Scientist: What surface does this nanobody cover on its target, a prevent-host-death family antitoxin from a betaproteobacterial type II toxin-antitoxin system? Here are the sequences.

Target: MRKAQQTRSLVAAWFDFLPPSEMPVAQTIHKTIRATVTELTETIRQGNLLLSMNGEPLLAIAPVRDQVNLLIFNGAEVEARLGPLEGVGRRQRQVAFPSASPVDIARVELVARTSAEVARKQHTHIDHH

Starting nanobody: QVQLVETGGGLVQAGGSLRLSCAASGNTPSIDIVGWFRQAPGKQRELVAAILSPDNIDYADSVKGRFTISRDNTKGSVYLQMNSLKPEDTAVYYCAALRILNDEITRLYWGRGTQVTVSS

Here is the predicted structure of the unmutated complex.
Amino acid sequence: MRKAQQTRSLVAAWFDFLPPSEMPVAQTIHKTIRATVTELTETIRQGNLLLSMNGEPLLAIAPVRDQVNLLIFNGAEVEARLGPLEGVGRRQRQVAFPSASPVDIARVELVARTSAEVARKQHTHIDHH
Amino acid sequence: QVQLVETGGGLVQAGGSLRLSCAASGNTPSIDIVGWFRQAPGKQRELVAAILSPDNIDYADSVKGRFTISRDNTKGSVYLQMNSLKPEDTAVYYCAALRILNDEITRLYWGRGTQVTVSS
């Protein structure tokens, strides 16, 4: 018996491929970000759930062995407001959420809100017209 | 019109090894995420291993250190090497693939499954 093409929502399909130890952590982070910043669009890029504002990458939920990382593409600017964050790149920073620990929801909220506020200041890019 | 076909299942004694293969039937679409799932009698289907990206490979805790997922992008094949098999690994094993067509549409493909039976 042949299996036909199957259409699913992007987020639901992506979560199906996460191990049970990581999926609840990623779900909680995702739910928190969506409740905090309402104008985000979502896609899958390089195995991560990418959250963009006005077509620009803002945050990503990145499952990694035994933890889930919240990637912050404007992280240097967020770090300037919130204090030190993890990361070695010029702009990108991250917060790690071990799969064995409860998610610090307040930290997810603060990072997401701050990242979005920084991004809104730059929303006058030429490509929007 | 894409169908995944698993091969390499069978009967093996505890401590043994098997290698499962998964190949696409029909046209050869671009596949973004691949994984192996299993379902034992009376249990729900569970993820065993996934390649989320070339640099992001993940495993269920129950199989870490014993199973290895790999992918040959040239052939479009996906493999599961299963070592140190235990009776509790007995299940039907399914290959699954996720193709992202654009930012809003995905396609999820399932294989027909291959039986793995590990005798004590």
């Amino acid at each position: 018996m042949r299996k036909a093409q199957q259409t699913r929502s992007l987020v639901a399909a992506w979560f199906d491929f996460l191990p049970p130890s990581e999926m609840p952590v990623a779900q909680t982070i995702h739910k928190t970000i969506r409740a905090t910043v309402t104008e985000l669009t979502e896609t899958i890029r390089q195995g991560n759930l990418l959250l963009s504002m006005n077509g620009e990458p803002l945050l990503a939920i990145a499952p990694v062995r035994d933890q889930v990382n919240l990637l912050i593409f404007n992280g240097a600017e967020v770090e300037a407001r919130l204090g030190p964050l993890e990361g070695v790149g010029r702009r990108q920073r991250q917060v790690a959420f071990p799969s064995a620990s409860p998610v610090d929801i307040a930290r997810v909220e603060l990072v997401a809100r701050t990242s979005a506020e920084v991004a809104r200041k730059q929303h006058t890019h030429i490509d929007h017209h | 019109q894409v169908q995944l076909v698993e091969t390499g299942g069978g009967l093996v004694q505890a401590g043994g090894s098997l290698r499962l293969s998964c190949a696409a039937s029909g046209n050869t679409p671009s596949i973004d995420i691949v994984g192996w799932f299993r379902q034992a009698p009376g249990k729900q289907r569970e993820l065993v291993a996934a390649i989320l990206s070339p640099d992001n490979i993940d495993y269920a805790d129950s199989v870490k250190g014993r199973f290895t997922i790999s992918r040959d992008n040239t052939k479009g094949s996906v493999y599961l090497q299963m070592n140190s098999l235990k009776p509790e690994d007995t299940a039907v094993y399914y290959c699954a693939a996720l193709r992202i067509l654009n930012d809003e549409i995905t396609r999820l493909y399932w294989g027909r499954g291959t039986q793995v039976t590990v005798s004590s």

Colleague: It covers a helical stretch around target F17, the loop that follows, and nearby strand and loop residues such as I44, P63 and D66. Numbering runs sequentially along each chain, with no antibody scheme. Every structure and every gain, loss or tie here is a computed estimate, not a measurement.

Scientist: What does I to R at position 100 of the binder do?

Colleague: It is computed to be unfavorable, so the starting design remains the parent, the one each edit builds on. In CDR3, I100 rests against target I44. Arginine gives up that hydrophobic contact and sits near target R45, where the positive charges probably repel.

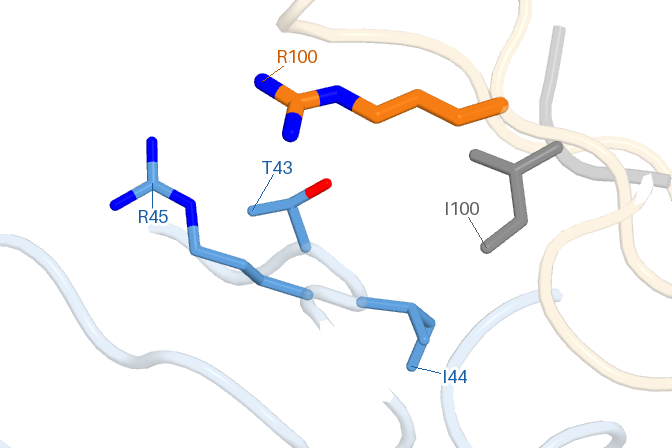
I to R at position 100 beside target T43, I44 and R45, with the old side chain gray, the new one orange and target residues blue. Throughout, dashed lines are the polar contacts of just the one model drawn; the text goes by what most predictions agree on, which may be fewer bonds.

Scientist: And A to I at position 50, in CDR2?

Colleague: That is computed to be strongly unfavorable. Alanine only grazes target F17, and with isoleucine no reliable binding arrangement emerges. There may be too little room for a branched side chain.

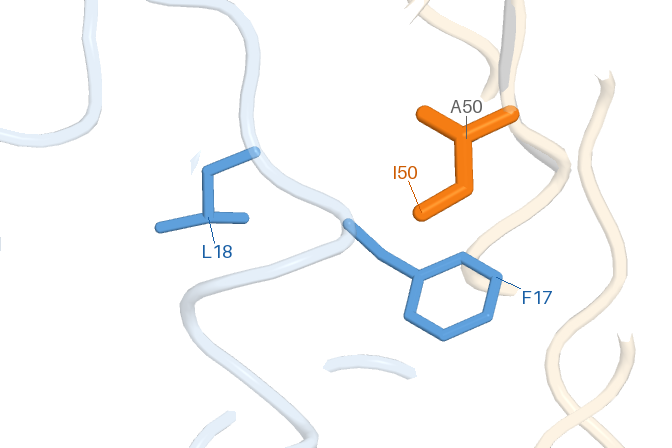
A to I at position 50, overlaid on the parent's pose near target F17 and L18.

Scientist: How about N to D at position 56?

Colleague: The computed effect is very unfavorable. N56, in CDR2, hydrogen-bonds to the backbone of target P63, whereas the aspartate design cannot be placed with confidence. Asparagine can donate a hydrogen bond to a backbone carbonyl and charged aspartate cannot, which may be the reason.

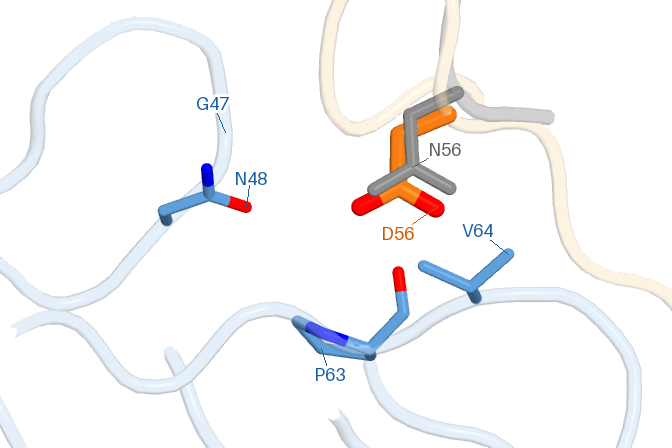
N to D at position 56, overlaid on the parent's pose near target G47, N48, P63 and V64.

Scientist: What happens with I to D at position 33?

Colleague: This design is computed to be highly unfavorable. I33, in CDR1, lies against target F17, and with aspartate the complex becomes uncertain. Burying a charge beside an aromatic ring is probably costly.

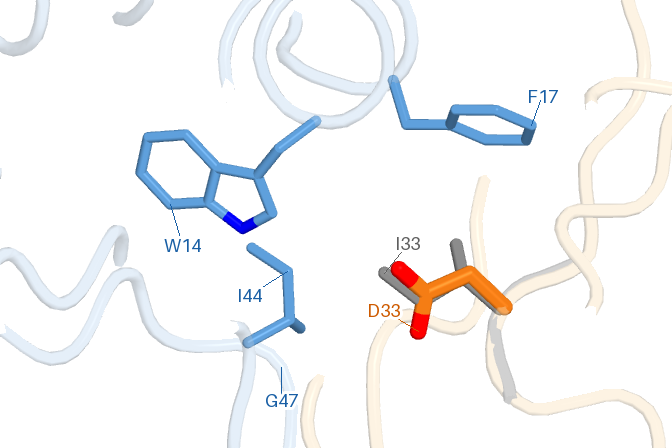
I to D at position 33, overlaid on the parent's pose near target W14, F17, I44 and G47.

Scientist: And next door, D to A at position 32?

Colleague: That is computed to be strongly favorable, and it becomes the parent. Neither residue keeps a steady contact with the target, and the changes appear in CDR3. Binder D103 gains a backbone-to-backbone hydrogen bond with target I44 and leans on R45, while binder I105 replaces T106 against target L10. The edit may let CDR3 settle differently, though the contacts don't show how.

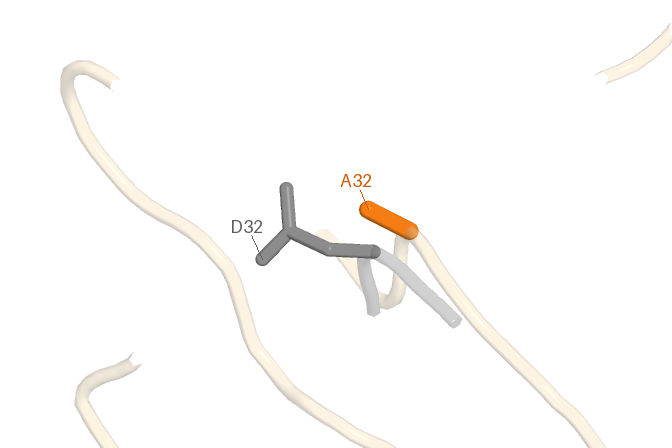
D to A at position 32, with no target residue close enough to draw.

Scientist: What about P to S at position 29, also in CDR1?

Colleague: It is computed to be favorable and is carried forward with A32. Neither proline nor serine touches the target consistently, but binder I105 now also reaches target W14. Removing proline's backbone restriction might let the loops adjust, so any benefit looks indirect.

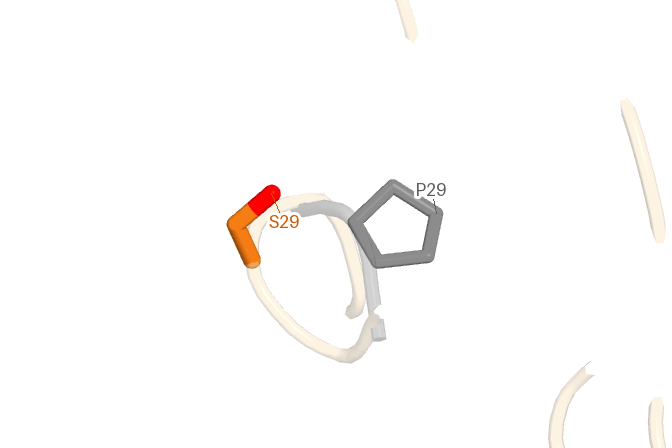
P to S at position 29, with no target residue close enough to draw.

Scientist: What does N to G at position 56 give?

Colleague: A result computed to be sharply unfavorable. Glycine has no side chain to bond with the target P63 backbone, and no dependable pose is found. Together with the aspartate result, this suggests that the asparagine amide matters.

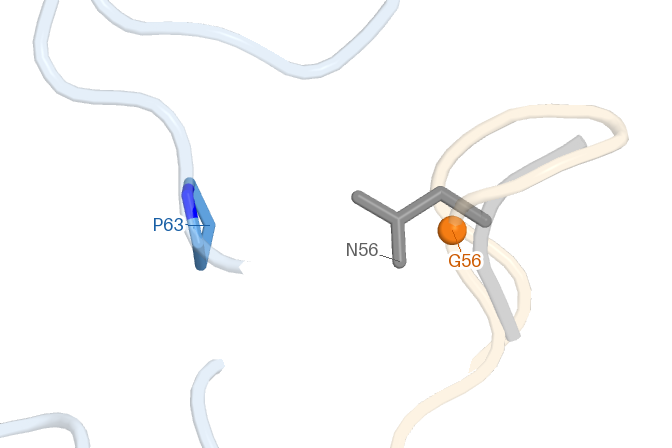
N to G at position 56, overlaid on the parent's pose near target P63.

Scientist: How does D to G at position 103 fare?

Colleague: It is computed to be about neutral, and the parent keeps D103. The aspartate touches target T43 and R45 and forms a salt bridge with R45. Glycine loses all that but retains the backbone hydrogen bond to target I44, so the backbone pairing seems to count for more than the side chain.

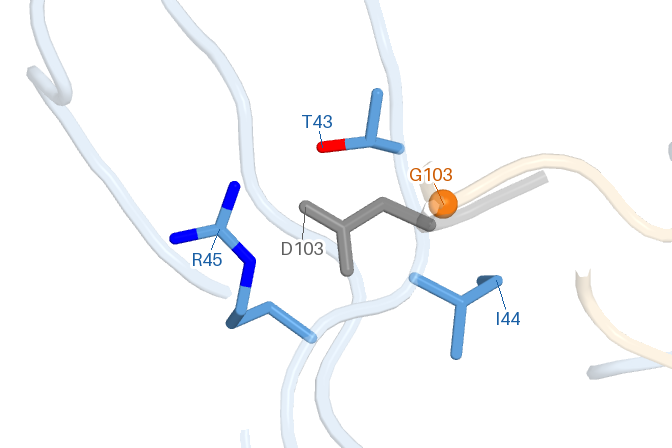
D to G at position 103 beside target T43, I44 and R45.

Scientist: And I to Y at position 105?

Colleague: That edit is computed to be very unfavorable. Isoleucine nestles against target L10, W14 and I44, while tyrosine finds no lasting contact. Binder T106 returns to L10, and D103 loses its backbone bond to I44. The ring probably fits this spot poorly and displaces the loop.

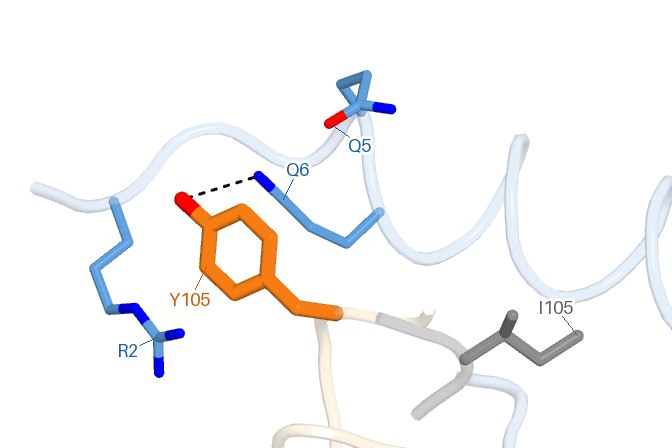
I to Y at position 105, with the parent overlaid on the new pose near target R2, Q5 and Q6.

Scientist: What about D to K at position 103?

Colleague: Lysine is computed to be strongly unfavorable. The salt bridge becomes a meeting of positive charges with target R45, and the backbone bond to I44 disappears too. Since glycine is tolerated, repulsion is a likelier cause than the missing aspartate.

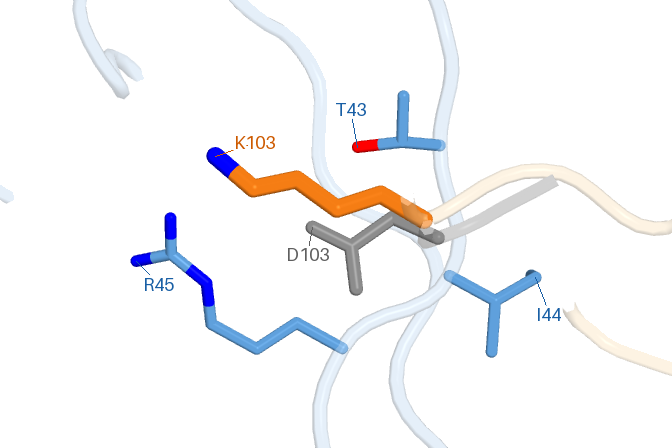
D to K at position 103 beside target T43, I44 and R45.

Scientist: How does G to K at position 35, in CDR1, turn out?

Colleague: It is computed to be highly unfavorable. Glycine just brushes target F17, and the lysine design has no well-defined placement. A long, charged side chain probably intrudes on the space the ring occupies.

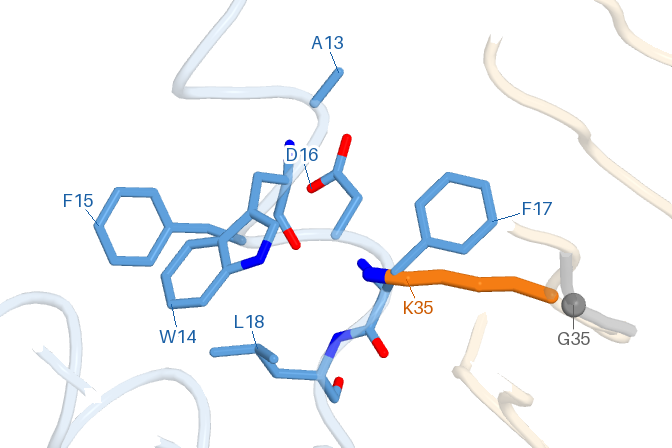
G to K at position 35, overlaid on the parent's pose near target A13 through L18.

Scientist: And D to M at position 58, in CDR2?

Colleague: Methionine is computed to be favorable and joins S29 and A32 in the parent. Aspartate touches target P19 but sits close to the similarly charged E22. Methionine keeps P19 and also lies against target E22, P63 and V64. Relief of repulsion and broader nonpolar contact could both contribute.

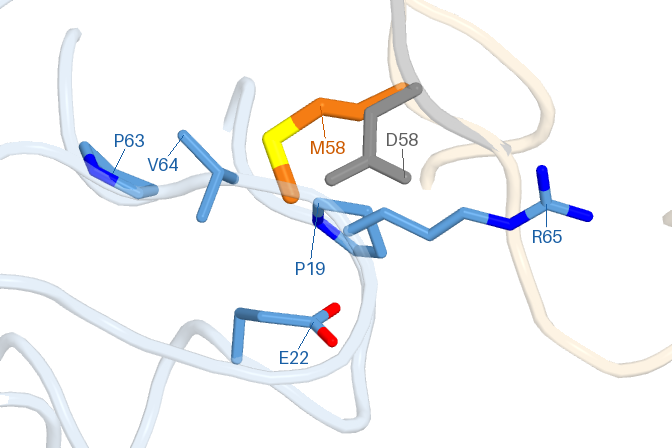
D to M at position 58 beside target P19, E22, P63, V64 and R65.

Scientist: What does I to L at position 105 do?

Colleague: The swap is computed to be unfavorable. Leucine doesn't hold isoleucine's contacts with target L10, W14 and I44. Binder A50 gains contact with target F17 and T106 moves onto L10, but the backbone bond from D103 is lost, as with tyrosine. Leucine and isoleucine are the same size, so shape appears to matter here.

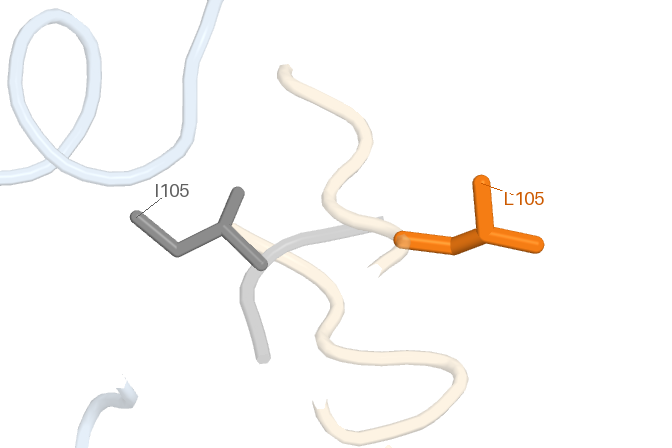
I to L at position 105, with the parent overlaid on the new pose and no target residue close enough to draw.

Scientist: What about L to N at position 98, in CDR3?

Colleague: Its computed effect is severely unfavorable. Leucine covers target A13 and F17, and with asparagine the binder's position becomes unreliable. A polar amide is probably a poor partner for those nonpolar side chains.

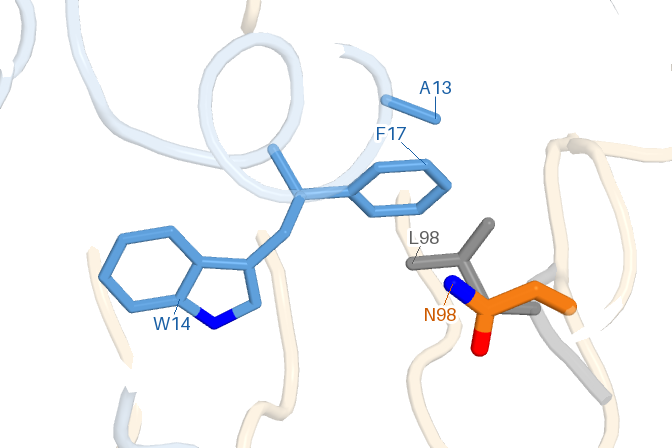
L to N at position 98, overlaid on the parent's pose near target A13, W14 and F17.

Scientist: And L to T at position 52, in CDR2?

Colleague: Threonine is computed to be very unfavorable. L52 presses against target F17 and L18, and the edited design yields no trustworthy complex. Being shorter and more polar, threonine may leave a gap in the hydrophobic packing.

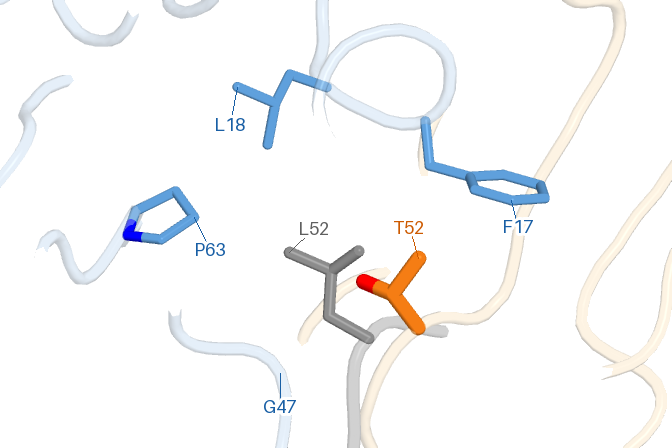
L to T at position 52 near target F17, L18, G47 and P63.

Scientist: How does G to F at position 35 fare?

Colleague: It is computed to be strongly unfavorable. Glycine's faint contact with target F17 gives way to an uncertain pose. With lysine and phenylalanine both faring so poorly, lack of space is the simplest inference.

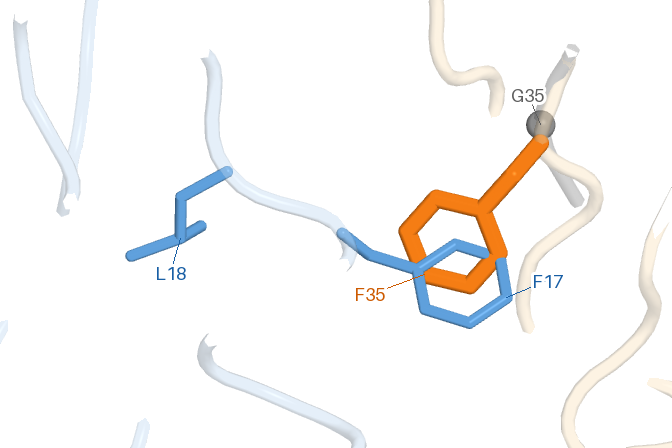
G to F at position 35, overlaid on the parent's pose near target F17 and L18.

Scientist: Which design is best overall?

Colleague: The one combining P to S at position 29, D to A at position 32 and D to M at position 58. It is computed to be far more favorable than the start, with a confidently predicted interface.

Final nanobody: QVQLVETGGGLVQAGGSLRLSCAASGNTSSIAIVGWFRQAPGKQRELVAAILSPDNIMYADSVKGRFTISRDNTKGSVYLQMNSLKPEDTAVYYCAALRILNDEITRLYWGRGTQVTVSS

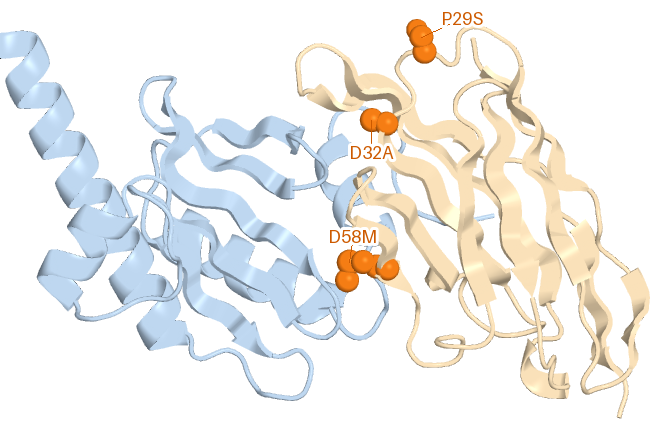
The whole final complex, with the target pale blue, the binder pale orange and the side chains that differ from the start as orange spheres.

Scientist: So what does this target want from a binder?

Colleague: The predictions favor a hydrophobic cradle for target F17. Binder I33, L52 and L98 seem to need nonpolar side chains, while G35 and A50 do best staying small. F37, L47, A96 and L108 also line the cradle, and K64 forms a salt bridge with target D66, though these positions are untested.

Around it, they favor asparagine at 56 for the target P63 backbone, methionine at 58 beside target P19 and V64, and isoleucines at 100 and 105 against target I44, with I105 also reaching L10 and W14. The backbone at 103 should stay paired with I44, which aspartate and glycine both allow. S29 and A32 appear to help indirectly. The things to avoid are bulk or polarity around target F17, positive charge near R45 and, probably, negative charge near E22.